User: The target is the uncharacterized WD repeat-containing protein L84 from Acanthamoeba polyphaga mimivirus.

Target sequence: MLTDRKFVVKTTLDLQDDISSVCCSPCNRYIIIASGNNCQHIYYLCATNLEILFKFKAHDDSIVHLVSTLDGKYIVSSGLDGLIKIWNFKTANLANVLPKRDVRRMKFDVMENMWLDIAESIDISFDEIWQS

Starting minibinder: RRSFVFVYENGSLLLIRLDRERMRIEAASKAPNGRILFEREYDARRRDRDRDDRDFRRDRALTRLFRLMRAGRVTQEAIVDFANRIAEDVRRRQ

Modelled complex:
């Protein structure tokens, strides 16, 4: 007899604030959400119990998209402030900033939805964006 | 506003956003790899002239959730029922 492991609710988070976007880290140990005052903050949650591990202000207006990169090194956020921001996953330090309006034409794909949108608009690879 | 994040046994995520002032519900689901599995917005004040909204107006879990939102009495049971309804819709599309 097979167990049903599909869409059975495992855990639930009920915040008093709004949440505008959510994604998993590629390692599946963290859940990343956009929440807080006007959904301007990024929160790291433990994927097992949904405890808030830490948070920081990411944008000057609401975050509308939030994704992690396939290699697990970065988090990409886009906000109504017109910016796309790229954060180091481990340190939460800001690694790069891009104007959103120049990259609006986007095609989403697995683990790289934001990157495909960015690359299509300006034909920049992920490595080129990170030139550090 | 009030938001719920559901983590399913298969690792997929569901975000449900309730806006009582506008009587709106937004629901978005992602696979563990980030692929969007479901993304819909529901408005209790919408008339039935919209074809897509007409199909969802018959949904019992959605109707119950709106009624409880209006009363300020949203329960965990109601939100989980709605989350399970979304899971059924996602499963059917695969």
């Amino acid at each position: 007899m097979l167990t049903d492991r599909k869409f059975v609710v495992k855990t639930t988070l009920d915040l008093q604030d709004d949440i505008s976007s959510v994604c998993c880290s590629p390692c599946n140990r963290y859940i990343i959400i956009a929440s807080g005052n006007n959904c301007q903050h990024i929160y790291y949650l433990c994927a097992t119990n949904l405890e808030i591990l830490f948070k920081f202000k990411a944008h000057d207006d609401s975050i509308v998209h939030l994704v992690s990169t396939l290699d697990g090194k970065y988090i990409v956020s886009s906000g109504l402030d017109g910016l796309i921001k790229i954060w180091n996953f481990k340190t939460a330090n800001l690694a790069n900033v891009l104007p959103k309006r120049d990259v609006r034409r986007m095609k989403f794909d697995v683990m790289e939805n934001m990157w495909l949108d960015i690359a299509e608009s300006i034909d920049i690879s992920f490595d080129e964006i990170w030139q550090s | 506003r009030r938001s719920f994040v559901f983590v399913y046994e298969n690792g997929s995520l569901l975000l449900i956003r309730l806006d009582r002032e506008r009587m709106r519900i937004e629901a978005a689901s992602k696979a563990p790899n980030g692929r969007i599995l479901f993304e819909r917005e529901y408005d209790a004040r919408r008339r039935d002239r919209d074809r897509d909204d007409r199909d969802f107006r018959r949904d019992r879990a959605l109707t119950r959730l709106f009624r409880l939102m209006r009363a300020g009495r949203v329960t965990q049971e109601a939100i989980v029922d709605f989350a399970n309804r979304i899971a059924e819709d996602v499963r059917r599309r695969q």

Advisor: Every structure and binding effect discussed here is computed, not measured.

User: What does F4→H do in the binder's first strand?

Advisor: The modelled interface holds about level, and the starting design remains the template. Phenylalanine lies against target D14, whereas histidine meets target T11 in a shifted pose. The binder gains contacts around target R5, K6 and V8, but loses a salt bridge to target D14 and a backbone hydrogen bond to target L13. These changes may roughly cancel.

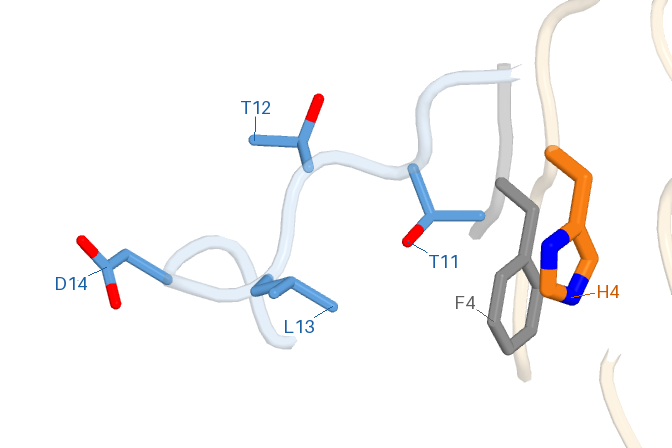
Binder F4→H beside target T11 to D14, with the old side chain gray, the new one orange and target residues blue. In every panel, a dashed line is a polar contact in that particular model; the text counts only contacts that most of the models share.

User: What about S3→N, one position along?

Advisor: The modelled interface deteriorates sharply. Serine nestles against target D18 and I19, hydrogen bonding to D18 and to the backbone of I19. With asparagine, the binder cannot be placed reliably. The new residue is also polar, so its extra length may be the difficulty.

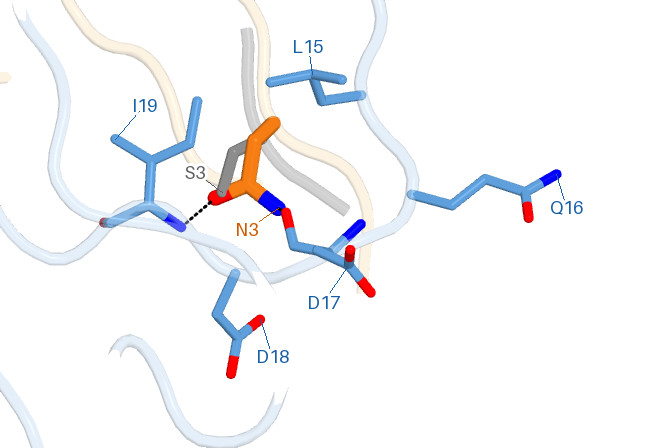
Binder S3→N with target L15 to I19.

User: Suppose R1→N at the binder's tip comes with R17→Y in its second strand?

Advisor: Together they make the modelled interface much worse, leaving no dependable pose. In the template, both arginines form salt bridges with target D18, and binder R17 also hydrogen bonds to the backbone of target I19. Removing positive charge around the aspartate is a plausible cause, though neither swap can be blamed alone.

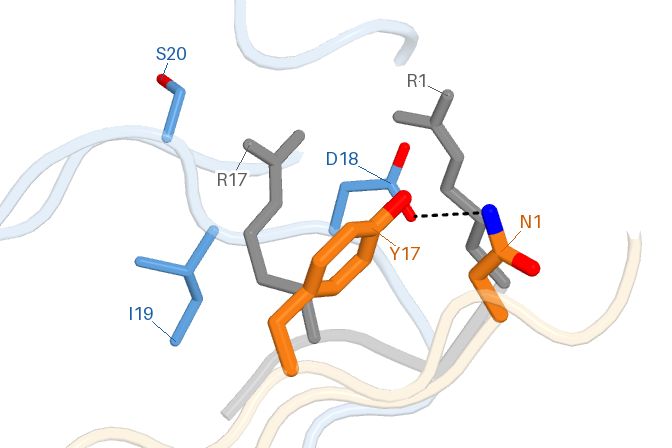
Binder R1→N and R17→Y near target D18, I19 and S20.

User: How does V5→L in the first strand fare?

Advisor: The modelled interface improves greatly, and this variant becomes the template. Valine touches target L13 and I19. Leucine keeps the backbone hydrogen bond to target L13, while its side chain reaches target V22 and L50. The longer side chain probably fills this hydrophobic patch better, even though binder L13 gives up contact with target V22 and C23.

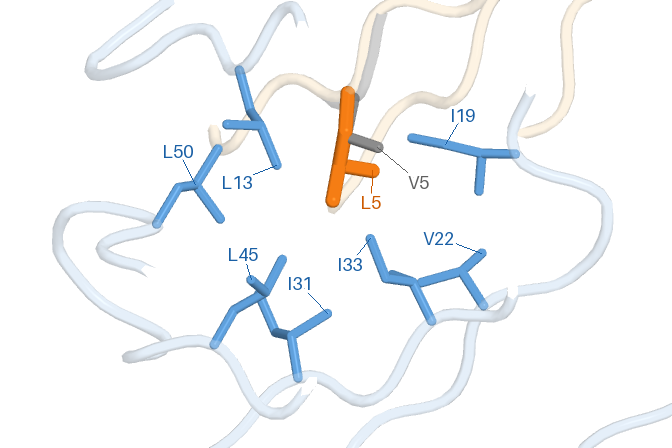
Binder V5→L among target residues including L13, I19, V22 and L50.

User: With L5 in place, what happens with S3→I?

Advisor: A large deterioration of the modelled interface follows, and the binder's placement becomes uncertain. Isoleucine has no hydroxyl to reproduce serine's hydrogen bonds around target D18 and I19, and it adds bulk where the binder pairs with the backbone of target D17. Taken with asparagine, this suggests a site suited to something both small and polar.

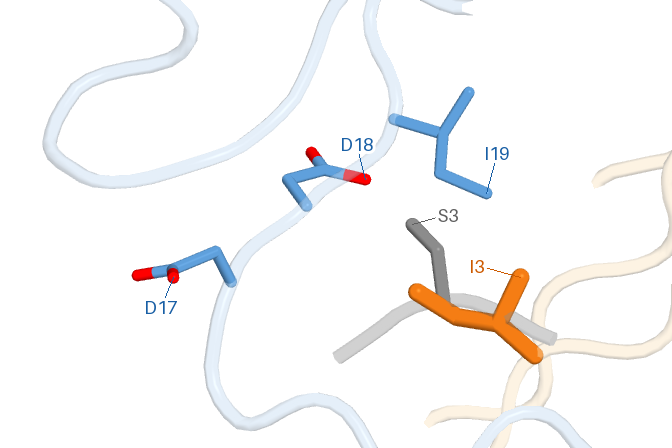
Binder S3→I beside target D17, D18 and I19.

User: The next step pairs N10→R, in the loop after the first strand, with Q76→L in the second helix. What results?

Advisor: The modelled interface deteriorates, so neither is kept. Binder N10 shares a backbone hydrogen bond with target K6. Arginine loses it and sits against target R5, bringing like charges together. Binder position 76 only grazes target T12 with either side chain. The loop swap seems the likelier cause, but this step does not isolate it.

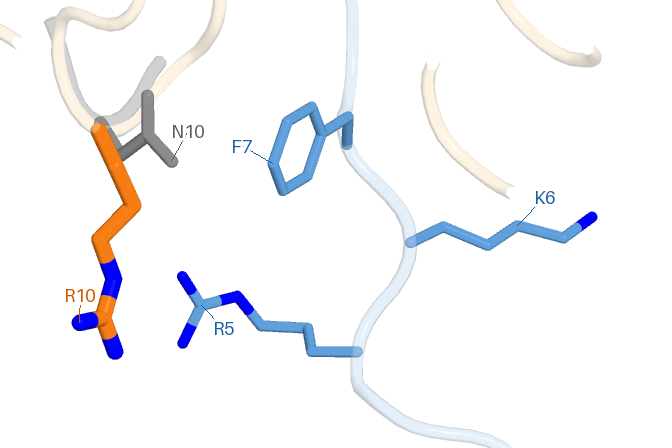
Binder N10→R near target R5, K6 and F7.

User: And K30→L, in the third strand?

Advisor: There is little change in the modelled interface, and the template keeps lysine. A hydrogen bond to the backbone of target V22 gives way to nonpolar contact with the same residue, while binder E9 picks up a salt bridge to target R5. Either way of meeting V22 appears acceptable.

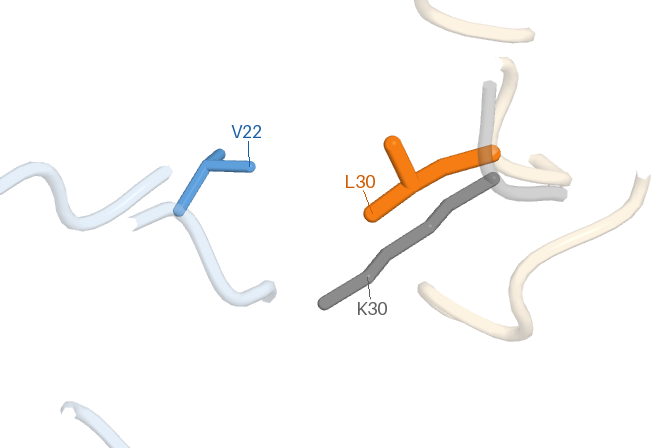
Binder K30→L next to target V22.

User: What comes of N84→Y in the second helix?

Advisor: The modelled interface is essentially unchanged, so the swap is not carried forward. Both residues hydrogen bond to the backbone of target V9, and the tyrosine also rests against target V8 and V9. There seems to be room for a ring, but the added contact brings no predicted advantage.

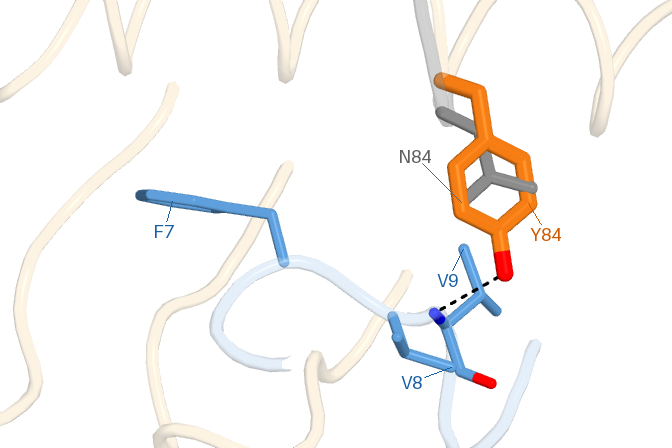
Binder N84→Y alongside target F7, V8 and V9.

User: Back in the first strand, what does R2→N do?

Advisor: It causes the modelled interface to deteriorate badly. Arginine forms a salt bridge with target D14, whereas the shorter, neutral asparagine finds no lasting partner. Its neighbours loosen too: binder R1 no longer lies against target D18, and binder S3 loses its backbone bond with target D17. The arginine may help hold this end of the strand in place, although the F4→H variant lost the same salt bridge at little overall cost.

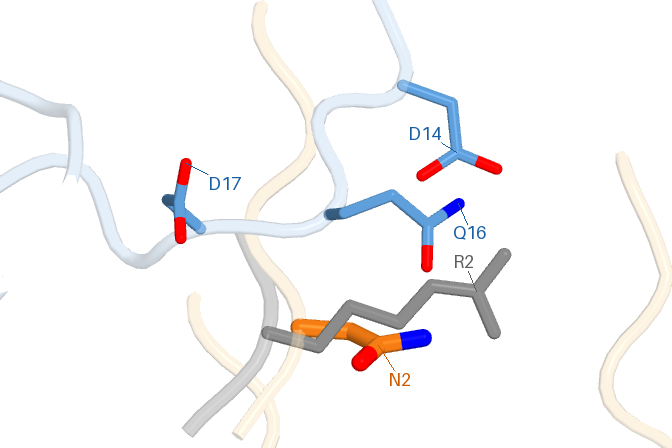
Binder R2→N with target D14, Q16 and D17.

User: How do S3→N and R17→Y behave together on this template?

Advisor: The modelled interface deteriorates severely, and no trustworthy pose emerges. The original serine and arginine both engage target D18 and the backbone of target I19, so the pair presumably disturbs one polar cluster from two sides. S3→N was already very damaging alone on the earlier template, which leaves the share of R17→Y unknown.

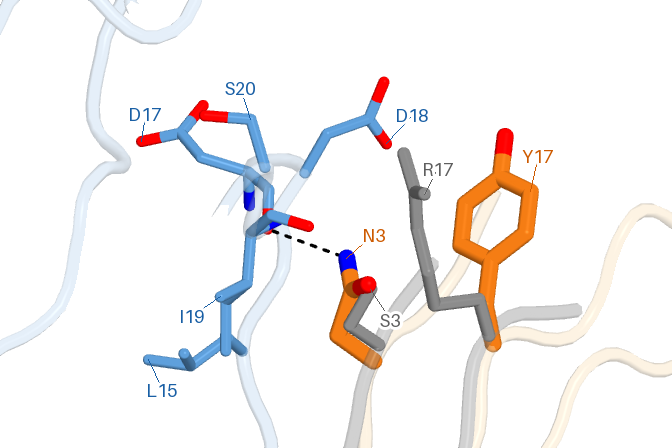
Binder S3→N and R17→Y around target D17 to S20.

User: What is the effect of V80→Y in the second helix?

Advisor: This swap worsens the modelled interface. Valine makes hydrophobic contact with target V9, while tyrosine hydrogen bonds to target T12 instead. Binder L5 also loses touch with target L50. The new bond apparently fails to repay the lost packing, suggesting that a compact nonpolar residue fits better.

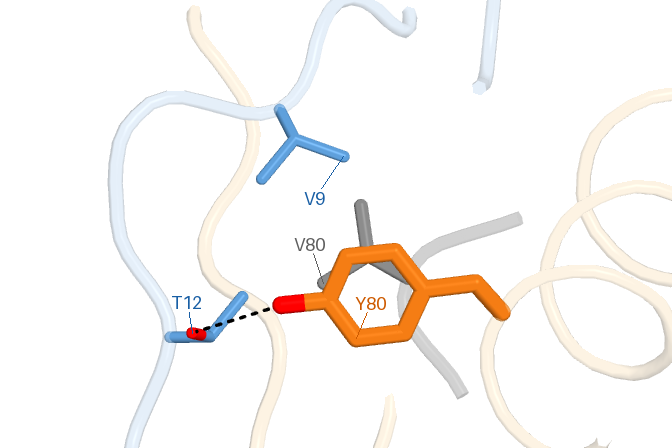
Binder V80→Y near target V9 and T12.

User: What if the loop takes N10→T on its own?

Advisor: The modelled interface deteriorates, and asparagine stays. Threonine still touches target K6, but the backbone hydrogen bond is gone, as it was with arginine. Asparagine readily adopts turn conformations that are awkward for a residue branched so near its backbone, so loop shape may matter here.

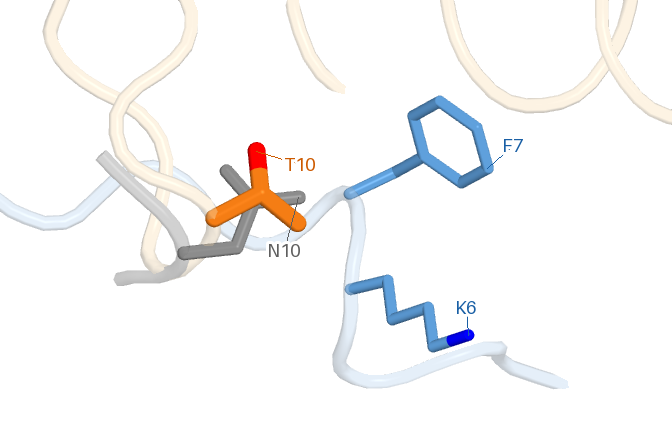
Binder N10→T beside target K6 and F7.

User: How about S29→L in the third strand with R91→E in the second helix?

Advisor: The modelled interface improves slightly, and both swaps enter the template. Binder S29 has no consistent partner, but leucine reaches target F7. Binder R91 forms a salt bridge with target D4, while glutamate pairs with target R5 instead and hydrogen bonds to the backbone of target K6 and F7.

Covering the aromatic ring or securing the nearby backbone could each help, and their contributions cannot be separated. Binder N10 loses its backbone bond with target K6, so that bond is evidently dispensable in this setting.

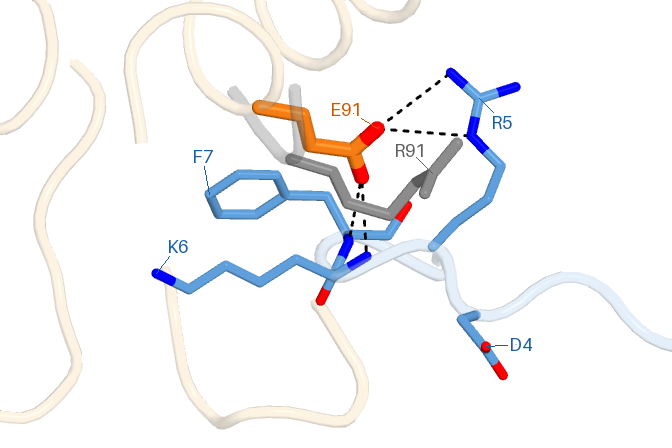
Binder R91→E with target D4, R5, K6 and F7.

User: What follows from F6→V in the first strand?

Advisor: The modelled interface improves, and valine joins the template. Both side chains touch target V9 and T12, so their own contacts do not explain the gain. Elsewhere, binder Q76 gains a hydrogen bond to target T12 and binder V80 gains contact with target V9. Perhaps removing the bulky ring lets the helix settle against the target.

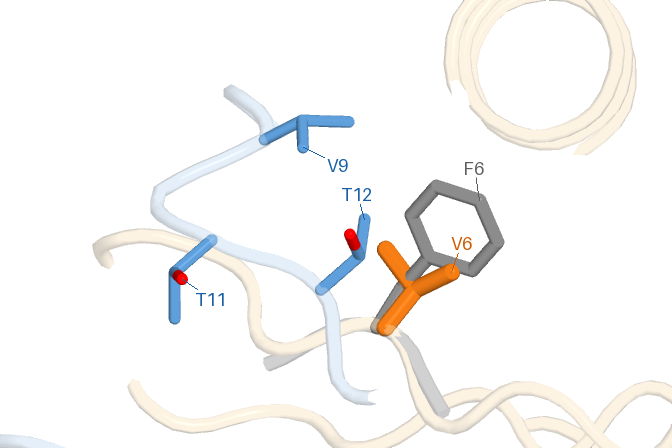
Binder F6→V beside target V9, T11 and T12.

User: And F4→R in the same strand?

Advisor: The modelled interface comes out about the same, so the template retains phenylalanine. Arginine keeps the contact with target D14 and adds a salt bridge, while binder R1 and V6 lose packing against target D18 and T12, respectively. Binder R2 already pairs with target D14, which may leave little for another positive charge to add.

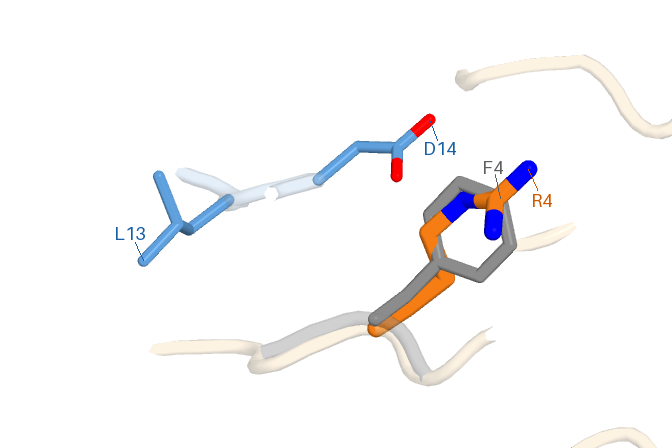
Binder F4→R next to target L13 and D14.

User: Which design ranks highest overall?

Advisor: The template carrying V5→L, F6→V, S29→L and R91→E ranks highest. Its modelled interface is greatly improved over the start and is predicted with confidence.

Final sequence: RRSFLVVYENGSLLLIRLDRERMRIEAALKAPNGRILFEREYDARRRDRDRDDRDFRRDRALTRLFRLMRAGRVTQEAIVDFANRIAEDVERRQ

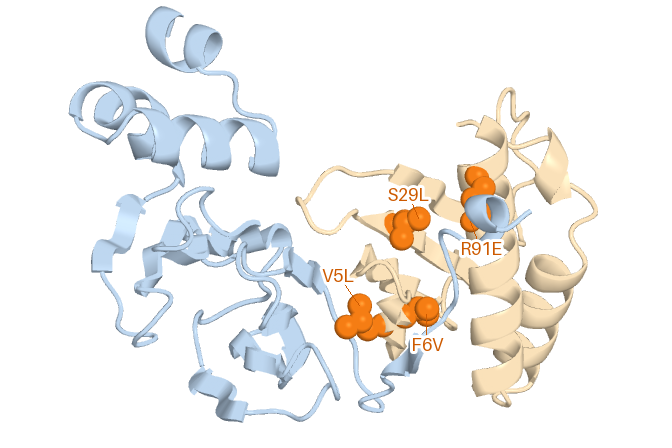
The whole final complex, with the target pale blue, the binder pale orange and side chains that differ from the start as orange spheres.

User: What does this target want from a binder?

Advisor: The predictions favor a first strand and adjoining loop that pair with the target backbone at V8, K10, T11, L13 and D17. At one end, they favor a small, polar serine at binder position 3 and arginines facing target D14 and D18, as binder R1, R2 and R17 do.

In the middle, hydrophobic size appears to matter: leucine at binder position 5 beside target L13 and V22, and compact valines at binder positions 6 and 80 against target V9. At the other end, target F7 is surrounded by binder Y8, L29, L37, A87 and V90, with binder E91 holding the adjacent backbone. The preference for L29 and E91 is slight and applies to the pair.

The predictions argue against enlarging binder S3, stripping away those arginines, replacing binder N10 with threonine or probably arginine, and placing large rings at binder positions 6 or 80. Binder positions 4, 30 and 84 tolerate the alternatives tried, but extra contacts there bring no clear gain in predicted binding.